Engineer: The starting design is an 88-residue minibinder against a DUF3219 domain-containing protein from Bacillales.

Target: MAEELILDGHTIKLDDYEESLMDGLRKLSVRFQVTSEEYHDIAVLLYKETFQVSVPERNLLFEGKIVQYFTSLTNLYQEGQTGDYYLTLLEIAGEGSQK

Starting binder: HNMLEITLELIFREEDRPATFREVDELIEDIFEEFPYVEGLSLYVFFDKEEQILTLIIRSEDASEELRERIIREVKRLAREYGFESIN

Co-folded model of the target and the binder:
């Protein structure tokens, strides 16, 4: 199980990791926690929507985009609260054709 | 019976461009800011970027019908400020 995801050089510690293929493209489904204190910084990172995606434990490096996200947040402005992010990232297809 | 649960489906209707995570995030922040006194207020947020449909599931430990009606009204009002209209 991969424990770290790197998006444009920003390291995110994962609670869940799934790797699959969708039409030959890499698809990652991940879950991670954020605290109420971290929420805004994480949200601003995700505004980019596309990233250089790295999973060092899996030797993966590719350009990916967010295709779905789901969040679960409780009492966002109370100190010490945590929430979940679920992200699905899909590899952006290259220009080359192989088959 | 003891918990409030509201499901809203919203579509982004701005004429110039599709919504991104920014509009969704700003709406989420405004919702929590509107109801700071509601115990156990939680949001489950799913955004389908291709279809431009936002699904909000809003839960609260306070199950009063007055709170339910107020949450629906105010969340729809806030969503419109970001270009989201209720499908129903």
């Amino acid at each position: 199980m991969a424990e770290e995801l790197i998006l444009d050089g920003h390291t995110i510690k994962l609670d869940d990791y799934e790797e699959s293929l969708m039409d030959g493209l890499r698809k990652l489904s991940v879950r991670f926690q954020v605290t109420s204190e971290e929420y805004h910084d994480i949200a601003v990172l995700l505004y980019k929507e596309t990233f250089q995606v790295s999973v060092p434990e899996r030797n993966l490096l590719f350009e990916g985009k967010i295709v779905q996200y789901f969040t679960s947040l409780t009492n966002l402005y109370q100190e010490g609260q945590t929430g979940d992010y679920y992200l699905t990232l899909l590899e952006i297809a290259g220009e080359g054709s192989q088959k | 019976h003891n918990m409030l649960e509201i499901t809203l489906e919203l579509i982004f209707r701005e004429e110039d461009r599709p919504a991104t995570f920014r509009e969704v995030d700003e709406l989420i922040e405004d919702i929590f800011e509107e109801f700071p006194y509601v115990e156990g207020l939680s949001l489950y947020v799913f955004f389908d970027k291709e279809e431009q449909i936002l699904t909000l599931i809003i839960r609260s430990e306070d199950a009063s019908e007055e709170l339910r009606e107020r949450i629906i009204r105010e969340v729809k009002r806030l969503a419109r400020e970001y270009g989201f209209e209720s499908i129903n």

How does it sit?

Analyst: All structures and binding changes here are predictions, not measurements. The binder's second strand pairs with a target strand: L43, V45 and F47 make backbone hydrogen bonds to target L73, T71 and Y69. Along the binder's first helix, F21 and D25 meet a patch around target A43 and Y47, while F32 and E33 reach the loop carrying target Y77. This design is our template until a candidate betters it.

Engineer: Is the E23D candidate predicted to bind more tightly than the template?

Analyst: No, it is predicted to bind about as tightly. Neither acid at this helix position holds a target contact. Binder F21 shifts from target A43, L46 and Y47 toward I66, with no evident net effect.

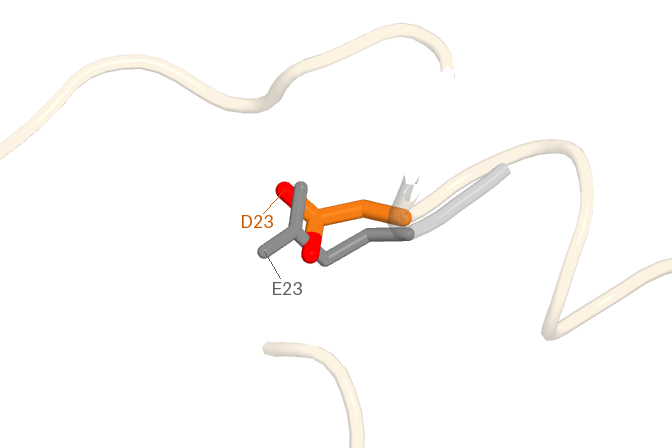
E23D has no target residue close enough to draw; close-ups show old side chains in gray, new ones in orange and target residues in blue. Only one of the repeated predictions is pictured each time, with dashes for its possible hydrogen bonds; the description keeps to bonds found in a majority of the models.

Engineer: Would F21L be expected to raise or lower binding?

Analyst: Neither, most likely, so the template stays. Leucine keeps target Y69 and the backbone hydrogen bond to target E49, but trades contact with target A43, L46 and Y47 for E49 and I66. Binder D25 swaps a hydrogen bond from target Y39 to Y69. Gains and losses may cancel.

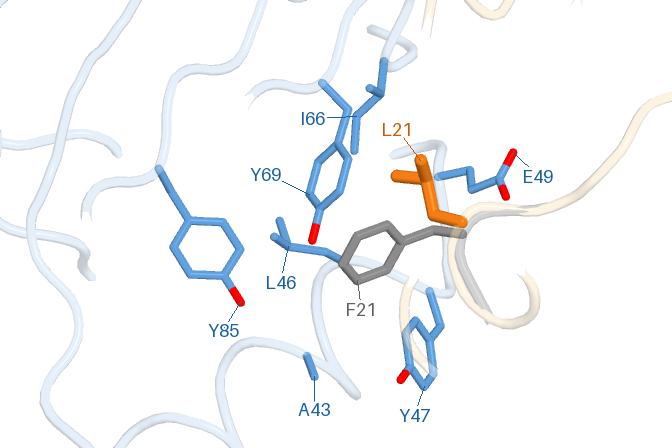
F21L among target A43, L46, Y47, E49, I66 and Y69.

Engineer: Give me the expected outcome of R13M.

Analyst: Likely comparable to the template. This loop position has no lasting contact with the target, whether charged or nonpolar.

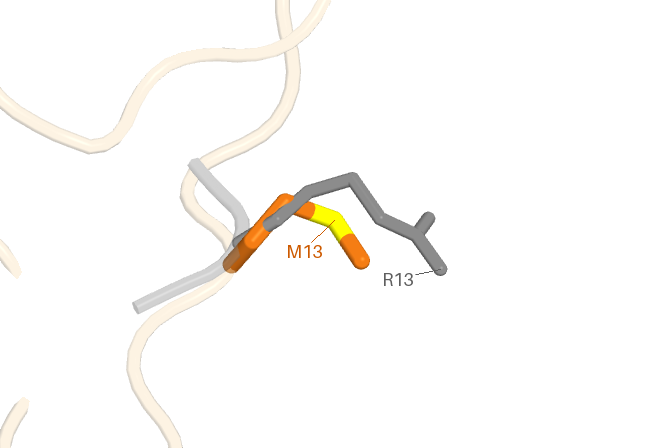
R13M, with no target residue near enough to show.

Engineer: I'm curious whether F46L is expected to leave the target bound more firmly.

Analyst: No, about as firmly, by prediction. On the pairing strand, leucine rests against target Q68 and F70 just as phenylalanine does, so the ring seems dispensable.

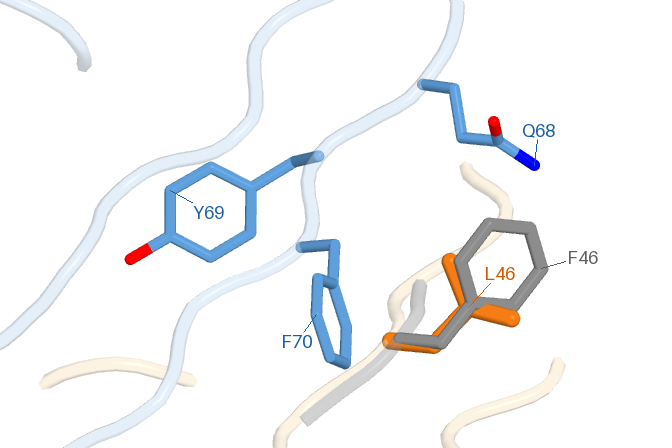
F46L beside target Q68, Y69 and F70.

Engineer: What's the verdict on D25I with Y44E?

Analyst: Favourable: predicted binding improves, and this becomes the template. In the helix, aspartate hydrogen-bonds to target Y39 and Y47; isoleucine gives up those bonds and lies against target A43, L46 and Y47, while binder F21 moves toward target E49 and I66. On the strand, glutamate keeps tyrosine's contacts with target F70 and S72. Removing a charge from a largely nonpolar patch plausibly helps, but neither substitution appears alone, so the credit belongs to the pair.

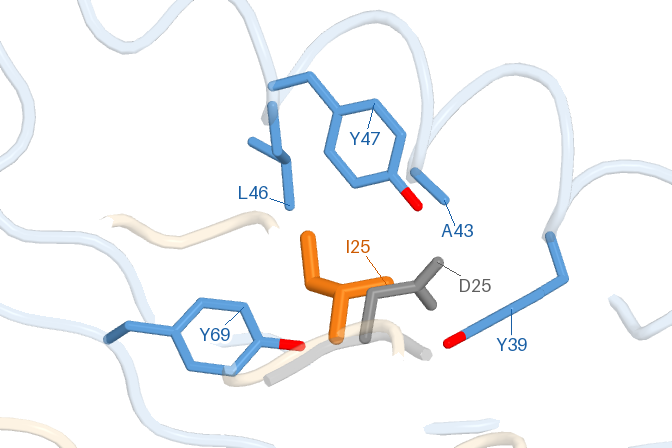
D25I with target Y39, A43, L46, Y47 and Y69.

Engineer: What consequence does I28M have?

Analyst: Modelled binding becomes weaker, so it is dropped. Isoleucine in this helix position only grazes target Y39, Y69, T71 and L73, whereas methionine presses against T71 and L73. However, binder K49 loses its backbone hydrogen bond with target V67. The longer side chain may disturb the strand pairing.

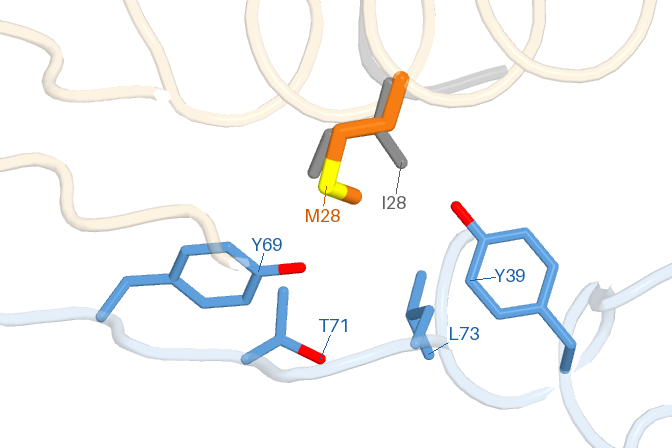
I28M facing target Y39, Y69, T71 and L73.

Engineer: Is F21L, made on the present template, predicted to bind more tightly?

Analyst: Yes, far more tightly in the prediction, and it is carried forward. Leucine retains phenylalanine's contacts with target E49, I66 and Y69 and takes over target L46 from binder I25. Binder E29, E33 and D48 gain hydrogen bonds to target Y39, Y77 and Q68, respectively. The same substitution is neutral in the starting design, so its value depends on D25I, Y44E or both. Perhaps leucine and its helical neighbour I25 together let the helix settle better.

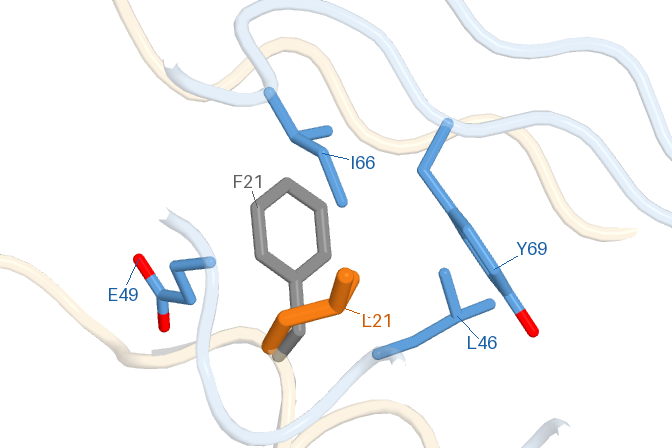
F21L with target L46, E49, I66 and Y69.

Engineer: Would F46D with E69R be expected to raise or lower binding?

Analyst: Neither; predicted binding stays about level, and the template is kept. Aspartate still touches target F70 and adds a hydrogen bond to target Q68, but binder D48 loses its own bond to that residue, which looks like an even exchange. Binder position 69, in the second helix, engages the target neither before nor after.

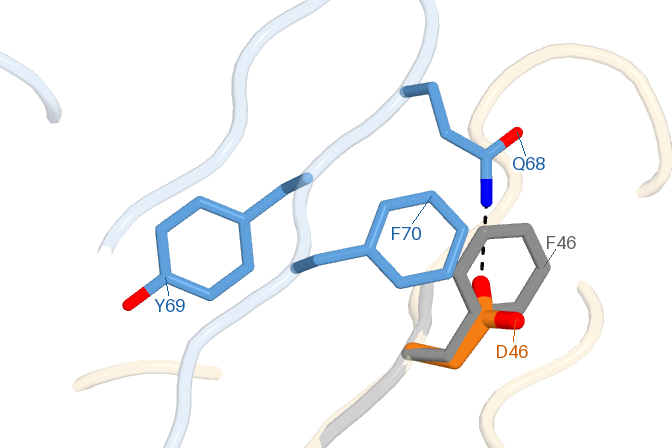
F46D beside target Q68, Y69 and F70.

Engineer: What outcome should I expect from E33D?

Analyst: Likely comparable to the template. The shorter acid still leans on target Y77 but loses the hydrogen bond, suggesting that this bond alone matters little.

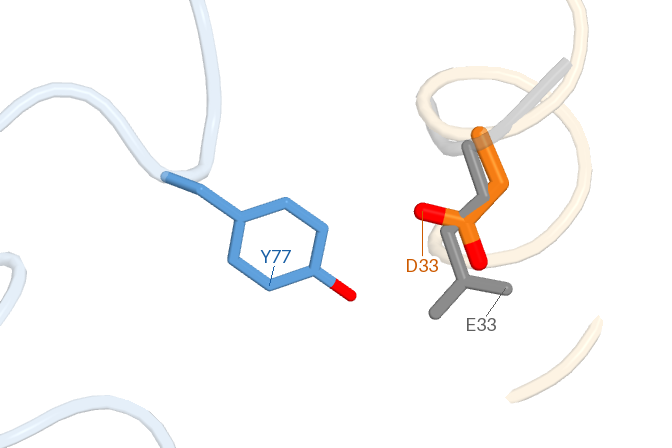
E33D next to target Y77.

Engineer: I wonder whether E69R alone is predicted to hold the target more firmly.

Analyst: No, the computed hold is about the same. The charge reverses at a position with no steady partner on the target.

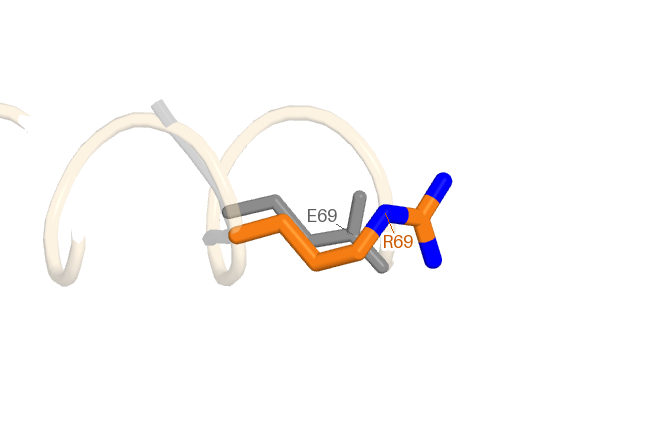
E69R, with no target residue within drawing range.

Engineer: What's the verdict on I25Y with L43T?

Analyst: Unfavourable, with much weaker predicted binding. Tyrosine keeps isoleucine's contacts with target A43 and Y47, reaches target Y39 and hydrogen-bonds to target H40. Threonine preserves the backbone pairing with target L73, but nearby binder L41 loses a hydrogen bond to target N75. Tyrosine might be too bulky, or the small, polar threonine might support the strand poorly; the pair cannot separate these. Neither is kept.

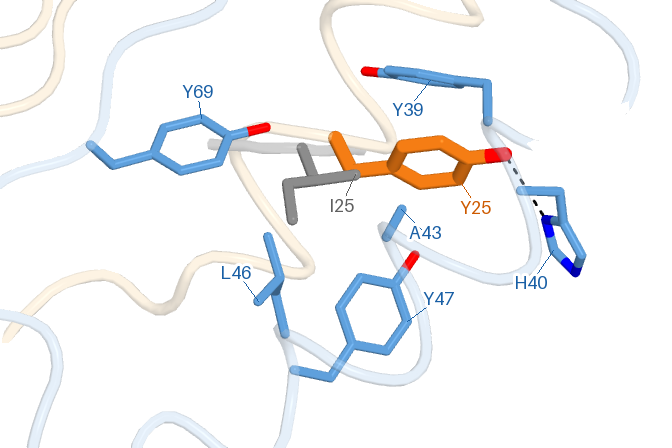
I25Y among target Y39, H40, A43, L46, Y47 and Y69.

Engineer: What do I11K and E81S together do to predicted binding?

Analyst: Essentially nothing, as modelled. They sit in the binder's first strand and second helix, where neither old nor new residues steadily touch the target.

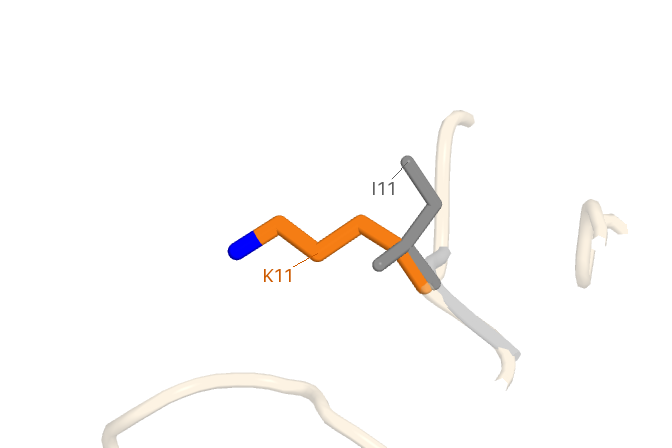
I11K, with no target residue close enough to appear.

Engineer: Is the candidate with I6V and E50I expected to bind more tightly?

Analyst: No, the prediction is about level. Binder position 6, in the first strand, stays out of contact. In the loop, isoleucine rests on target V67, which glutamate only brushes, while binder D48 loses its hydrogen bond to target Q68.

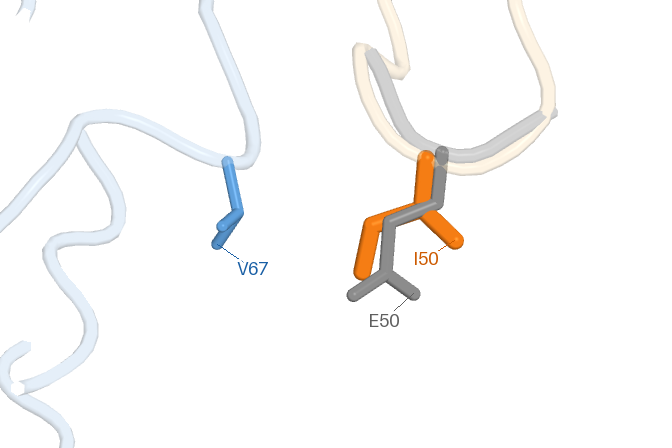
E50I beside target V67.

Engineer: Would T20K be predicted to raise or lower binding?

Analyst: It is expected to lower it, and by a lot. Threonine, in the loop before the first helix, only skims target E49, and lysine finds no stable contact despite that residue's opposite charge. Next door, binder L21 loses target L46 and E49, including its backbone hydrogen bond. Threonine often caps the start of a helix, so it may be positioning L21. The template keeps T20.

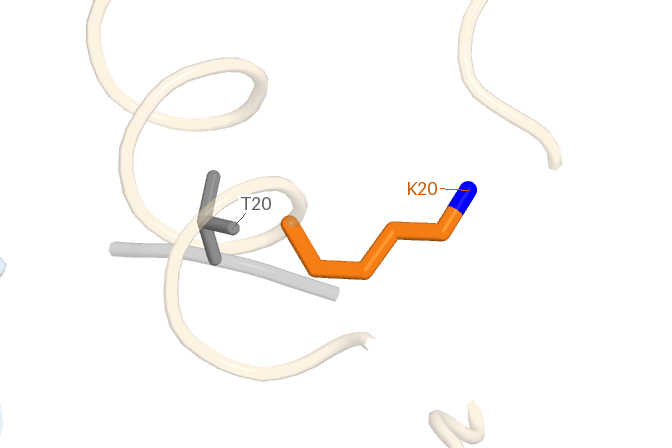
T20K, with the old binder laid onto the new pose and no target residue close enough to draw.

Engineer: Give me the expected outcome of E50I alone.

Analyst: Likely comparable to the template. Isoleucine again makes fuller contact with target V67 than glutamate does, but that apparently adds little, so it is not adopted.

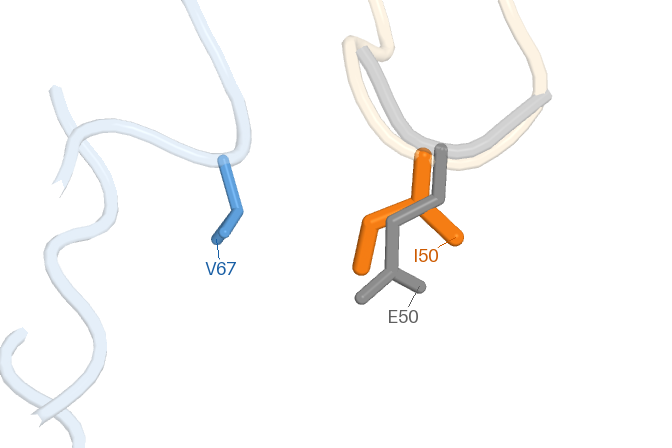
E50I with target V67.

Engineer: I'd like to know whether E29M with E33K is expected to bind the target more firmly.

Analyst: No, far less firmly, the prediction says. These helix positions still touch target Y39 and Y77, respectively, but both hydrogen bonds vanish, and binder L21 loses target L46. Since E33D sheds its bond harmlessly, the cause may be the loss of E29, the positive charge at 33, or both. The glutamates stay.

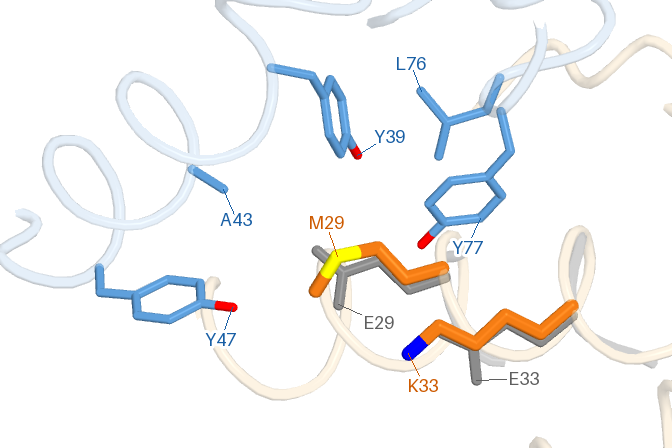
E29M and E33K with target Y39, A43, Y47, L76 and Y77.

Engineer: What's the verdict on L43F?

Analyst: Unfavourable, with far weaker binding expected. The backbone bond to target L73 survives, but binder E33 and L41 lose hydrogen bonds to target Y77 and N75, and binder E44 parts from target S72. The larger ring may distort this end of the interface. Alongside the candidate containing L43T, this hints that leucine's particular fit matters.

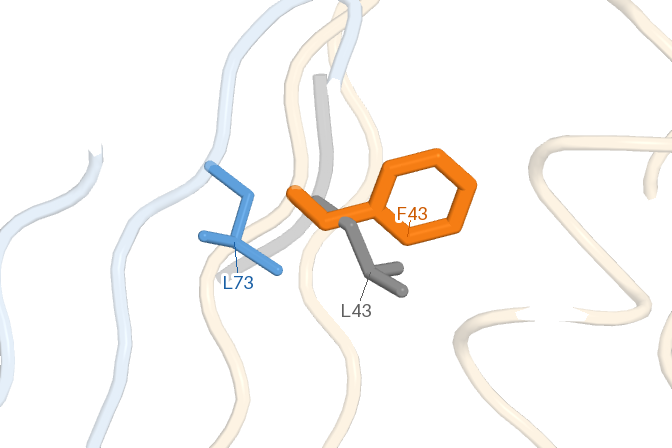
L43F next to target L73.

Engineer: What consequence does S64T have?

Analyst: None to speak of in predicted binding. Neither serine nor threonine in this loop makes a sustained target contact.

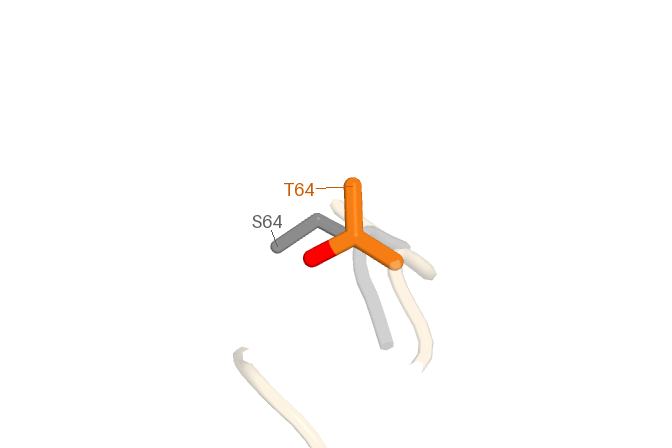
S64T, with no target residue near enough to draw.

Engineer: Which design comes out best?

Analyst: The template carrying F21L, D25I and Y44E. It is predicted to bind far better than the start, and its interface is modelled with confidence.

Its sequence: HNMLEITLELIFREEDRPATLREVIELIEDIFEEFPYVEGLSLEVFFDKEEQILTLIIRSEDASEELRERIIREVKRLAREYGFESIN

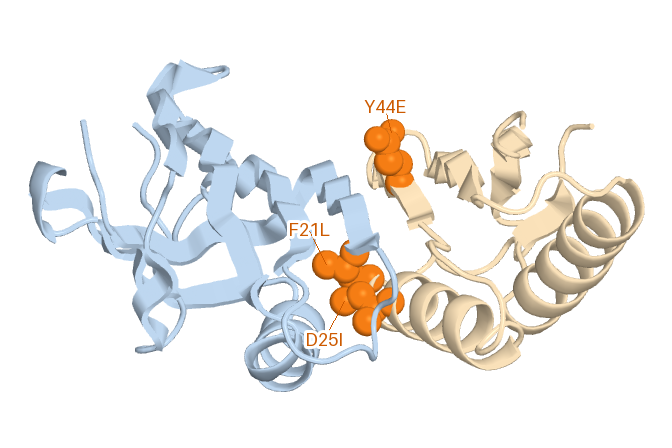
The whole final complex, with the target pale blue, the binder pale orange and side chains that differ from the start as orange spheres.

Engineer: So what does this target want from a binder?

Analyst: The predictions favour a paired strand with a helix fitted alongside. The backbones of binder L41, L43, V45, F47 and K49 bond to target N75, L73, T71, Y69 and V67, and binder K49 also forms a salt bridge with target E49.

On the helix, they favour medium-sized aliphatic side chains: leucine at 21 against target L46, I66 and Y69, and isoleucine at 25 against target A43 and Y47, a combination seen only with binder E44. Further along, binder F32, never varied, covers target L73, N75 and L76, and acids at binder 29 and 33 appear to suit target Y39 and Y77.

Binder positions 46 and 50 tolerate the substitutions tried, as do those away from the interface, without gain. The predictions argue against lysine at 20, methionine at 28, phenylalanine at 43, and the pairs I25Y with L43T and E29M with E33K. They favour keeping binder T20, I28 and L43, whose side chains touch the target little but seem to hold the interface in place.